Nanobody changes on the aromatic face of a bacterial cold shock domain

The binder covered a surface formed mostly by the beta strands of a bacterial cold shock domain-containing protein, where exposed aromatic side chains lay among leucines and charged residues. The binder was a nanobody (VHH) of 125 residues, numbered here sequentially rather than by an antibody scheme. All complexes were modelled, and every binding outcome is a prediction drawn from them, not a measurement.

Target sequence: MAELKDGKIKWFDEKKGYGFIIDENDDLIFLHFSAVPTGEIKNLKSGTPVKFNSELDGEVLRAKDVTFN

Starting nanobody: EVQLLESGGGLVQPGGSLRLSCAASGRTHRLISMGWFRQAPGKGREFVATIMIAIGSTYYGDSVKGRFTISRDNSKNTAYLQMNSLRAEDTAVYYCAAARNYYDGEVKEEDVDYWGQGTQVTVSS

In the starting model, the binder's CDR1 set His29 against target Leu61, Arg30 against Asp27, and Ile32 against Phe20 and Leu28. In CDR2, Ala54 and Ile55 met target Phe30, with Ile55 also on Tyr18. In CDR3, Tyr102 lay on target Trp11 and Phe20, and Asp104 paired with Lys16. Framework Asn77 rested on target Glu59. Each mutant was made from, and compared with, the best design so far, called the template.

R30T, in CDR1, increased predicted affinity. The arginine had formed a salt bridge with target Asp27, which the threonine only grazed. The contacts did not explain the gain, though an exposed salt bridge can be worth little once a long side chain has been immobilized to make it. This mutant became the template.

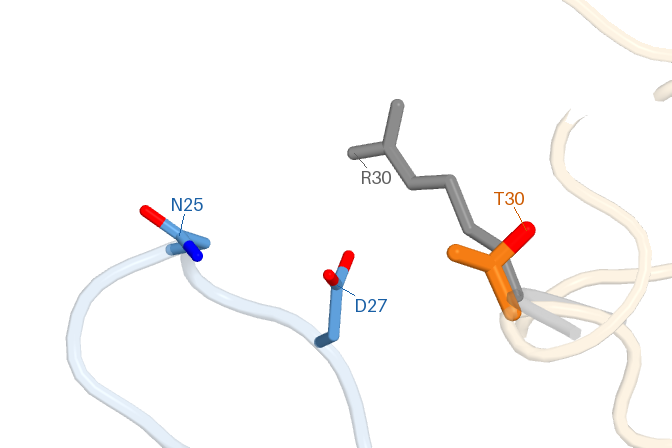
R30T beside target Asn25 and Asp27, with the old side chain gray, the new one orange and target residues blue. Only one of the repeated predictions is pictured each time, with dashes for its possible hydrogen bonds; a bond that most other predictions lack is treated as absent in the text.

A99L, in CDR3, left predicted binding about the same. Neither alanine nor leucine kept up a contact with the target. Binder Met52 gained packing against target Tyr18, Phe20 and Phe30, but to no net benefit, and the template was unchanged.

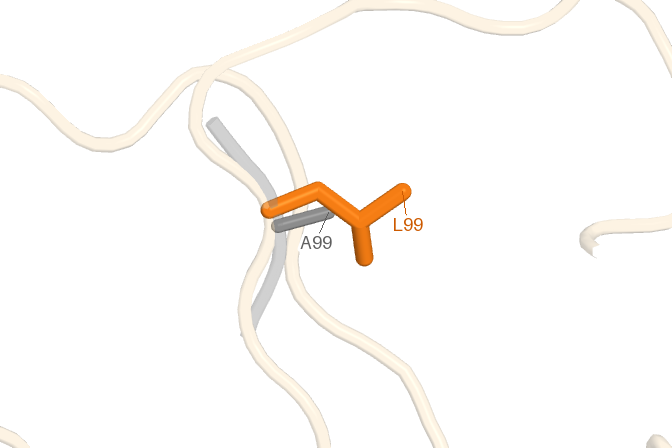
A99L, with no target residue near enough to be drawn.

With R100K and N101D together in CDR3, the nanobody was predicted to bind better. Lys100 kept the arginine's salt bridge to target Asp27. Asn101 had only brushed target Leu28, whereas Asp101 packed against it and formed a salt bridge with Lys10. Placing an acid beside that lysine was a plausible source of the gain, although neither change was tested alone. Both were carried forward.

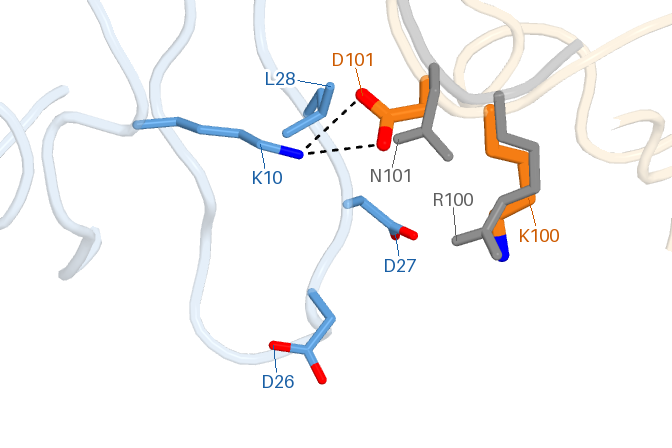
R100K and N101D with target Lys10, Asp26, Asp27 and Leu28.

Y102V, in CDR3, gave a poorer predicted binder. The tyrosine had lain against target Trp11 and Phe20, and valine, probably too short to reach them, held no lasting contact. Elsewhere, binder Ile53 left target Val60, while binder Arg27 and His29 made new contacts with target Asn25, Asp27 and Leu28. These did not compensate, and Tyr102 stayed.

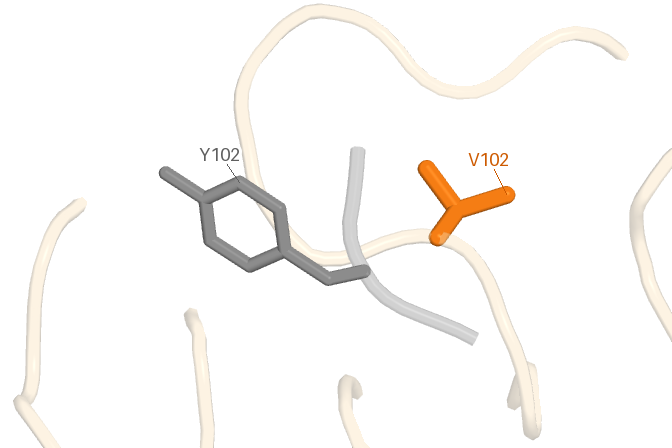
Y102V, with the old binder laid onto the new pose and no target residue close enough to show.

Combining S33A in CDR1 with I55T in CDR2 made the nanobody more likely to bind, by the model. Position 33 had no stable target contact before or after, and Thr55 packed on target Tyr18 and Phe30 as isoleucine had. The differences lay elsewhere. Binder Arg27 hydrogen-bonded to the backbone of target Asn25, and His29 packed on Asp27 and made a backbone-to-backbone hydrogen bond with Leu28. Binder Ile53 and Asn74 lost their packing on target Val60, and Tyr102 loosened from Trp11. The binder seemed to have shifted, but similar CDR1 contacts had accompanied Y102V, so they were not a full explanation. Both changes entered the template.

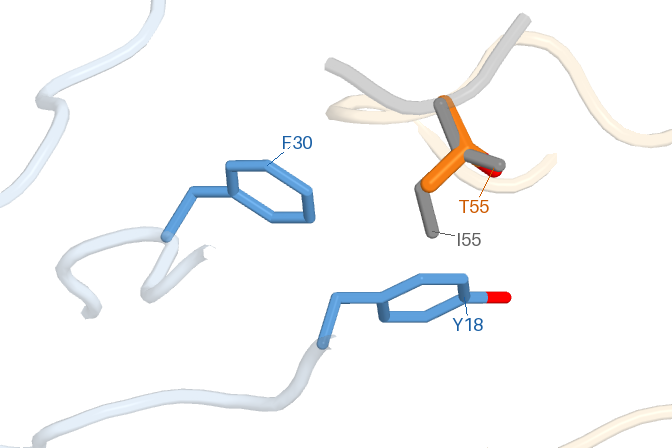
I55T with target Tyr18 and Phe30.

M52F in CDR2, paired with Y102E in CDR3, sharply decreased predicted affinity. In the template, Met52 had packed on target Trp11 and Phe20, and Tyr102 had just reached Trp11. The mutant could not be placed reliably on the target, so there were no new contacts to interpret. Neither change was kept.

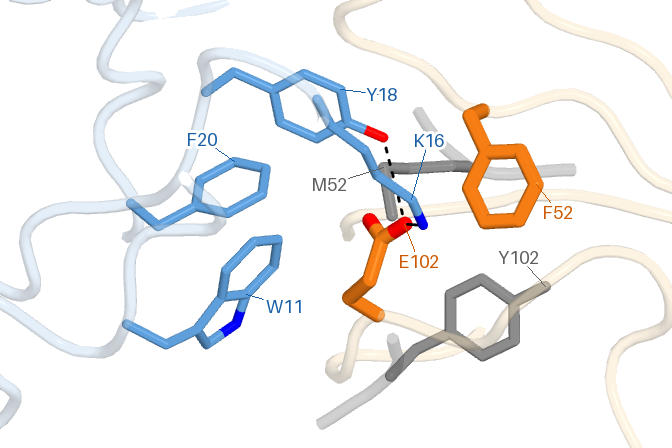
M52F and Y102E with target Trp11, Lys16, Tyr18 and Phe20.

I32A in CDR1, together with Y102E, was expected neither to help nor to hurt. Ile32 had packed on target Phe20 and Leu28, while alanine only skimmed Leu28. Glu102 lay against target Trp11, Tyr18 and Phe20 and hydrogen-bonded to Tyr18, and the backbone of binder Lys100 bonded to target Lys10. In exchange, binder Met52 came off Trp11 and Phe20, and Thr55 came off Phe30. Gains and losses apparently cancelled, and the template stood.

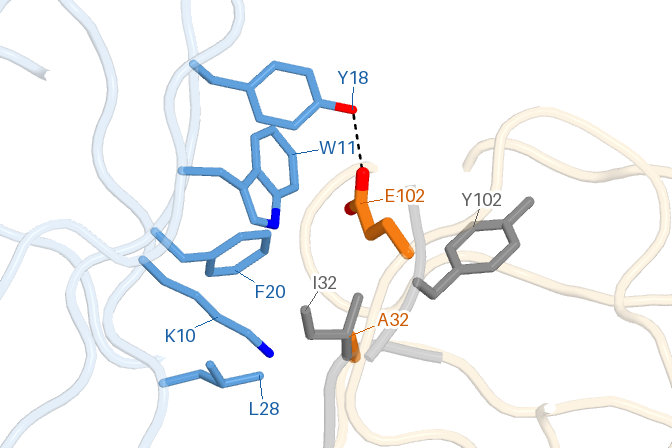
Y102E and I32A with target Lys10, Trp11, Tyr18, Phe20 and Leu28.

I32A alone produced a better predicted binder. The packing on target Phe20 and Leu28 was again largely given up, but the Lys100 backbone bonded to target Lys10, and binder Asn74 to the backbone of target Asp57. Removing bulk may have let the surrounding loops settle closer. The comparison also implied that Y102E had offset this benefit in the previous mutant. Ala32 joined the template.

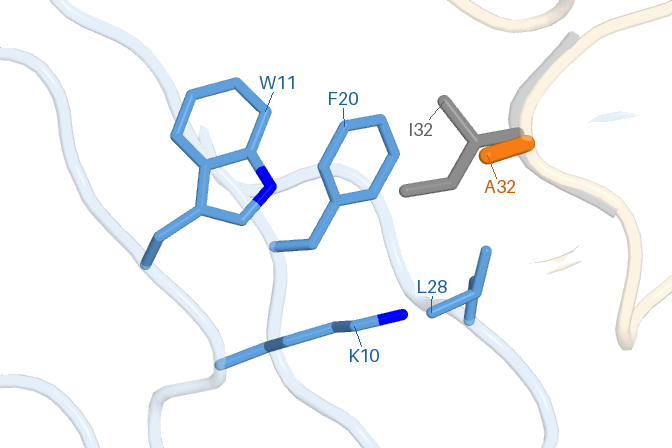
I32A with target Lys10, Trp11, Phe20 and Leu28.

A mutant carrying H29R in CDR1 and M52F was predicted to bind much worse. Arg29 preserved the histidine's packing on target Asp27 and its backbone bond with Leu28, but lost the packing on Leu61 and the hydrogen bond to the Glu59 backbone. Phe52 met target Tyr18 and Phe20 but, unlike methionine, missed Trp11. Binder Asn74 also let go of target Asp57, and Tyr103 of Asp13. Either change could have been responsible, and both were dropped.

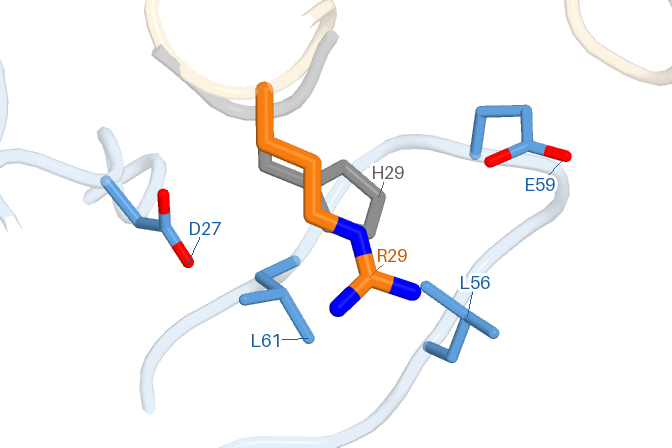
H29R with target Asp27, Leu56, Glu59 and Leu61.

M52F by itself also brought a large decrease in predicted affinity. The ring packed on target Trp11, Tyr18 and Phe20, just as methionine had, and only the bond from binder Asn74 to target Asp57 disappeared. That hardly accounted for so large a loss; the rigid ring may have fitted these surroundings less well than a flexible chain. Since M52F was costly alone, the previous mutant said little about H29R. Met52 remained.

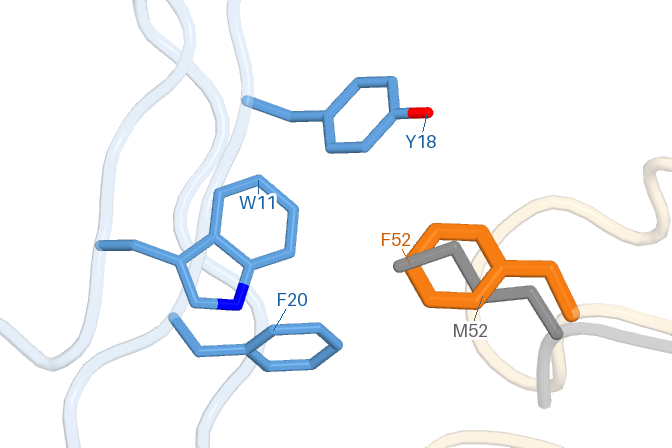
M52F with target Trp11, Tyr18 and Phe20.

T55V in CDR2 and K100R in CDR3 left the nanobody far less likely to bind, by the model. Valine packed on target Tyr18 and Phe30 like threonine, though it lacked the hydroxyl. Arg100 lost the backbone bond to target Lys10 and made only glancing contact with Lys10 and Leu28. Binder Tyr102 regained target Trp11, but Met52 lost Trp11 and Tyr18, and Asn74 lost Asp57. Both changes moved back toward the starting chemistry, and their effects could not be separated. The template was retained.

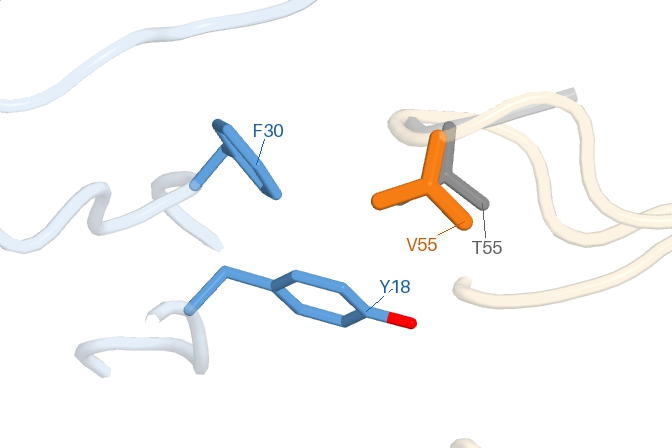
T55V with target Tyr18 and Phe30.

R27Q in CDR1, with D101K and Y102I in CDR3, made a much poorer predicted binder. No dependable pose emerged. Binder Arg27 had bonded to the target Asn25 backbone and formed a salt bridge with Asp27, Asp101 had paired with target Lys10, and Tyr102 had grazed Trp11. Neutralizing one charge and reversing another next to a lysine plausibly did the damage, but no change was isolated. All were discarded.

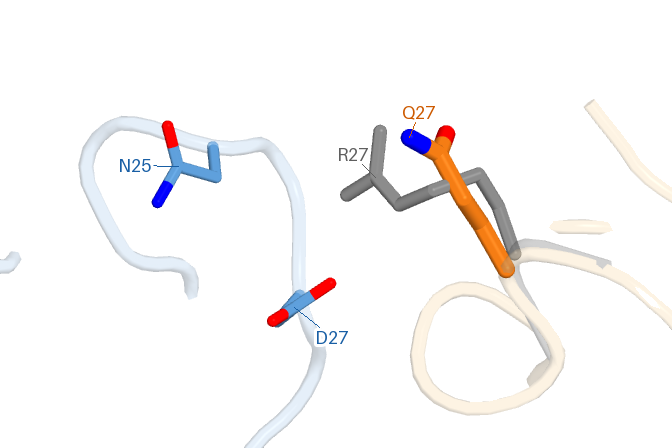
R27Q near target Asn25 and Asp27, with the mutant laid onto the earlier design's pose.

M52F, A99L and Y102E in combination increased predicted affinity. Phe52 drew back from the target aromatics that methionine had covered, keeping only slight contact with Tyr18. Glu102, in place of a tyrosine that scarcely reached Trp11, packed on Trp11, Tyr18 and Phe20 and hydrogen-bonded to Tyr18. Glutamate can lay its methylenes against rings while its carboxylate accepts a bond from a tyrosine hydroxyl. Binder Asp101 gained a hydrogen bond to target Trp11, Tyr103 left Trp11 and Asp13, and Leu99 stayed clear of the target.

None of these changes had helped in earlier mutants, and M52F with Y102E had fared very badly when positions 32 and 99 held isoleucine and alanine. The benefit therefore seemed to depend on the combination, perhaps through the way the loops packed against each other. All three were carried forward.

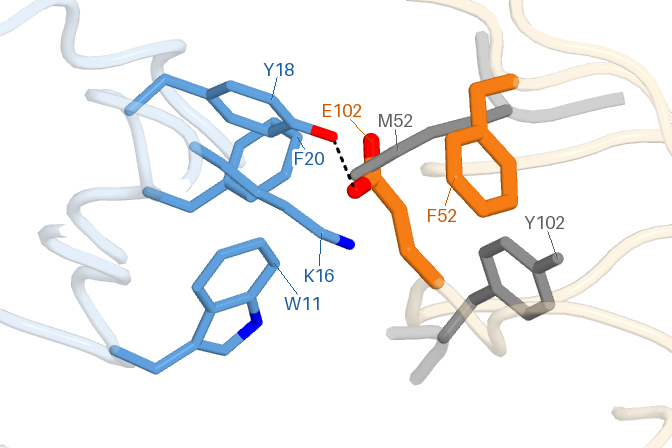
Y102E and M52F with target Trp11, Lys16, Tyr18 and Phe20.

D104H, in CDR3, was expected to hurt binding. Aspartate had formed a salt bridge with target Lys16, whereas the largely uncharged histidine merely rested against it. Binder Thr55 also lost target Phe30. The charge pair probably mattered here, and Asp104 stayed.

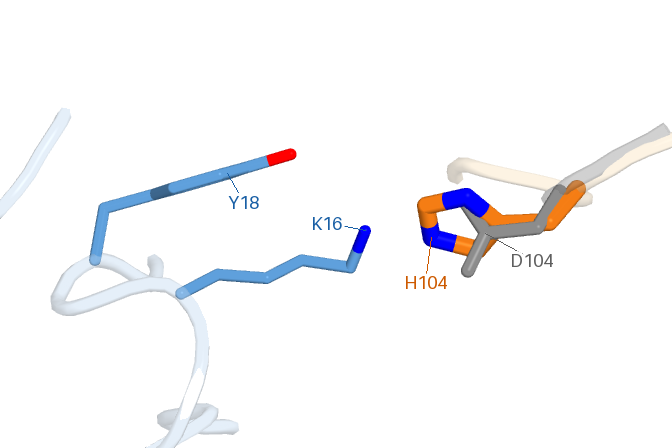
D104H with target Lys16 and Tyr18.

Predicted affinity decreased steeply with H29G in CDR1 and K100A in CDR3. The model found no convincing placement for this mutant. His29 had packed on target Asp27 and Leu61 and bonded to the backbones of Leu28 and Glu59, while Lys100 had bonded to target Lys10 through its own backbone. Glycine would remove the ring and loosen the loop, making H29G the likelier cause, though it was not tested alone. The template was kept.

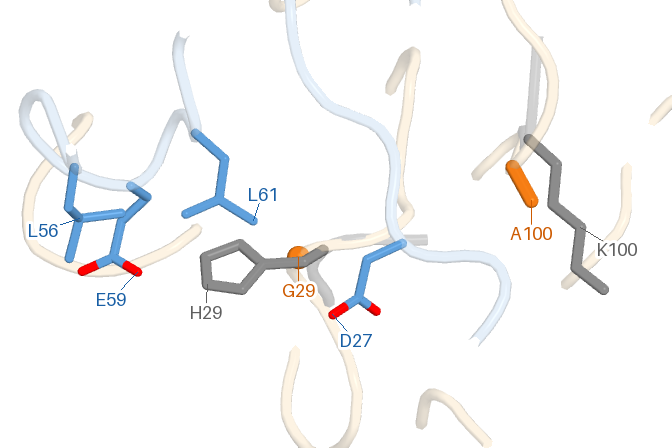
H29G and K100A with target Asp27, Leu56, Glu59 and Leu61, the mutant laid onto the earlier design's pose.

After T30A, in CDR1, the nanobody was predicted to bind about as well as before. Threonine had packed on target Asp26, and alanine lightly touched Asp26, Asp27 and Leu28. That packing seemed to contribute little, but with nothing gained, Thr30 remained.

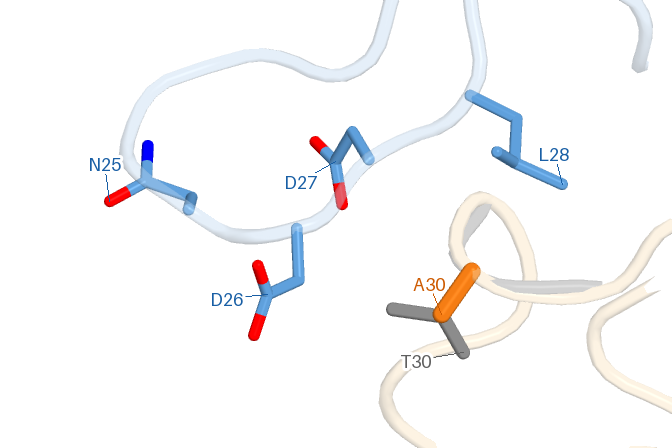
T30A with target Asn25, Asp26, Asp27 and Leu28.

I53N, in CDR2, made no clear difference to predicted affinity. Both side chains only grazed target Val60, which may be why a polar replacement was tolerated. Neighbouring Ala54 gained a backbone hydrogen bond to target Arg62 and lost its packing on Phe20. Ile53 was retained.

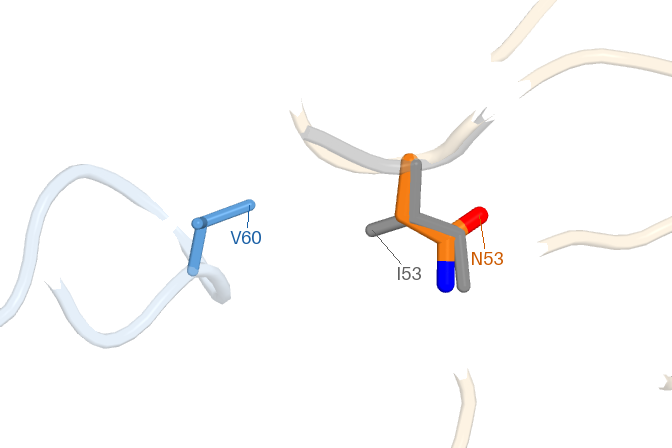
I53N with target Val60.

F52L in CDR2 with K100G in CDR3 was predicted to bind worse. Leucine brushed target Tyr18 as phenylalanine had, and glycine preserved the backbone bond to Lys10. However, binder Thr55 lost target Phe30, and Asp101 lost its bond to Trp11. One or both of the replaced side chains may have been holding neighbouring residues in position. Neither change was adopted.

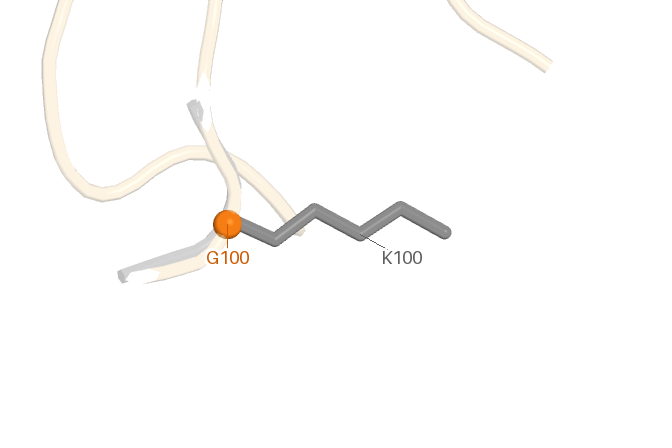
K100G, with no target residue close enough to appear.

The best design overall carried R30T, I32A, S33A, M52F, I55T, A99L, R100K, N101D and Y102E. It was predicted to bind far better than the starting nanobody, and its interface was modelled with confidence.

Final nanobody: EVQLLESGGGLVQPGGSLRLSCAASGRTHTLAAMGWFRQAPGKGREFVATIFIATGSTYYGDSVKGRFTISRDNSKNTAYLQMNSLRAEDTAVYYCAALKDEYDGEVKEEDVDYWGQGTQVTVSS

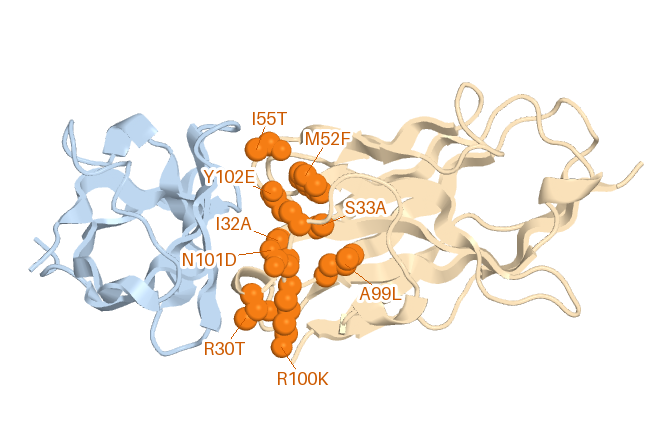
The whole final complex, with the target pale blue, the binder pale orange and side chains that differ from the start as orange spheres.

The predictions favored a binder that covered the target's aromatic patch with modestly sized side chains. Ala54 and Thr55 sat on target Phe30 and reached Phe20 and Tyr18, respectively. Glu102 spanned target Trp11, Tyr18 and Phe20, but paid off only in the company of Ala32, Phe52 and Leu99. Around the patch, the preferred binder had acids at 101, bonded to target Trp11, and at 104, paired with Lys16, while the Lys100 backbone met Lys10. On the other flank, binder Arg27 engaged target Asn25 and Asp27, His29 bridged Asp27, Leu28, Glu59 and Leu61, and Asn77 bonded to Glu59.

The models preferred a small residue at binder position 32 and threonine or alanine at 30, and tolerated a polar residue at 53. They disfavored valine at 102, histidine in place of the acid at 104, and phenylalanine at 52 without its accompanying changes. Replacing Arg27, His29, Thr55 or Lys100, or reversing the charge at 101, also looked best avoided, although that evidence came only from mutants with several changes.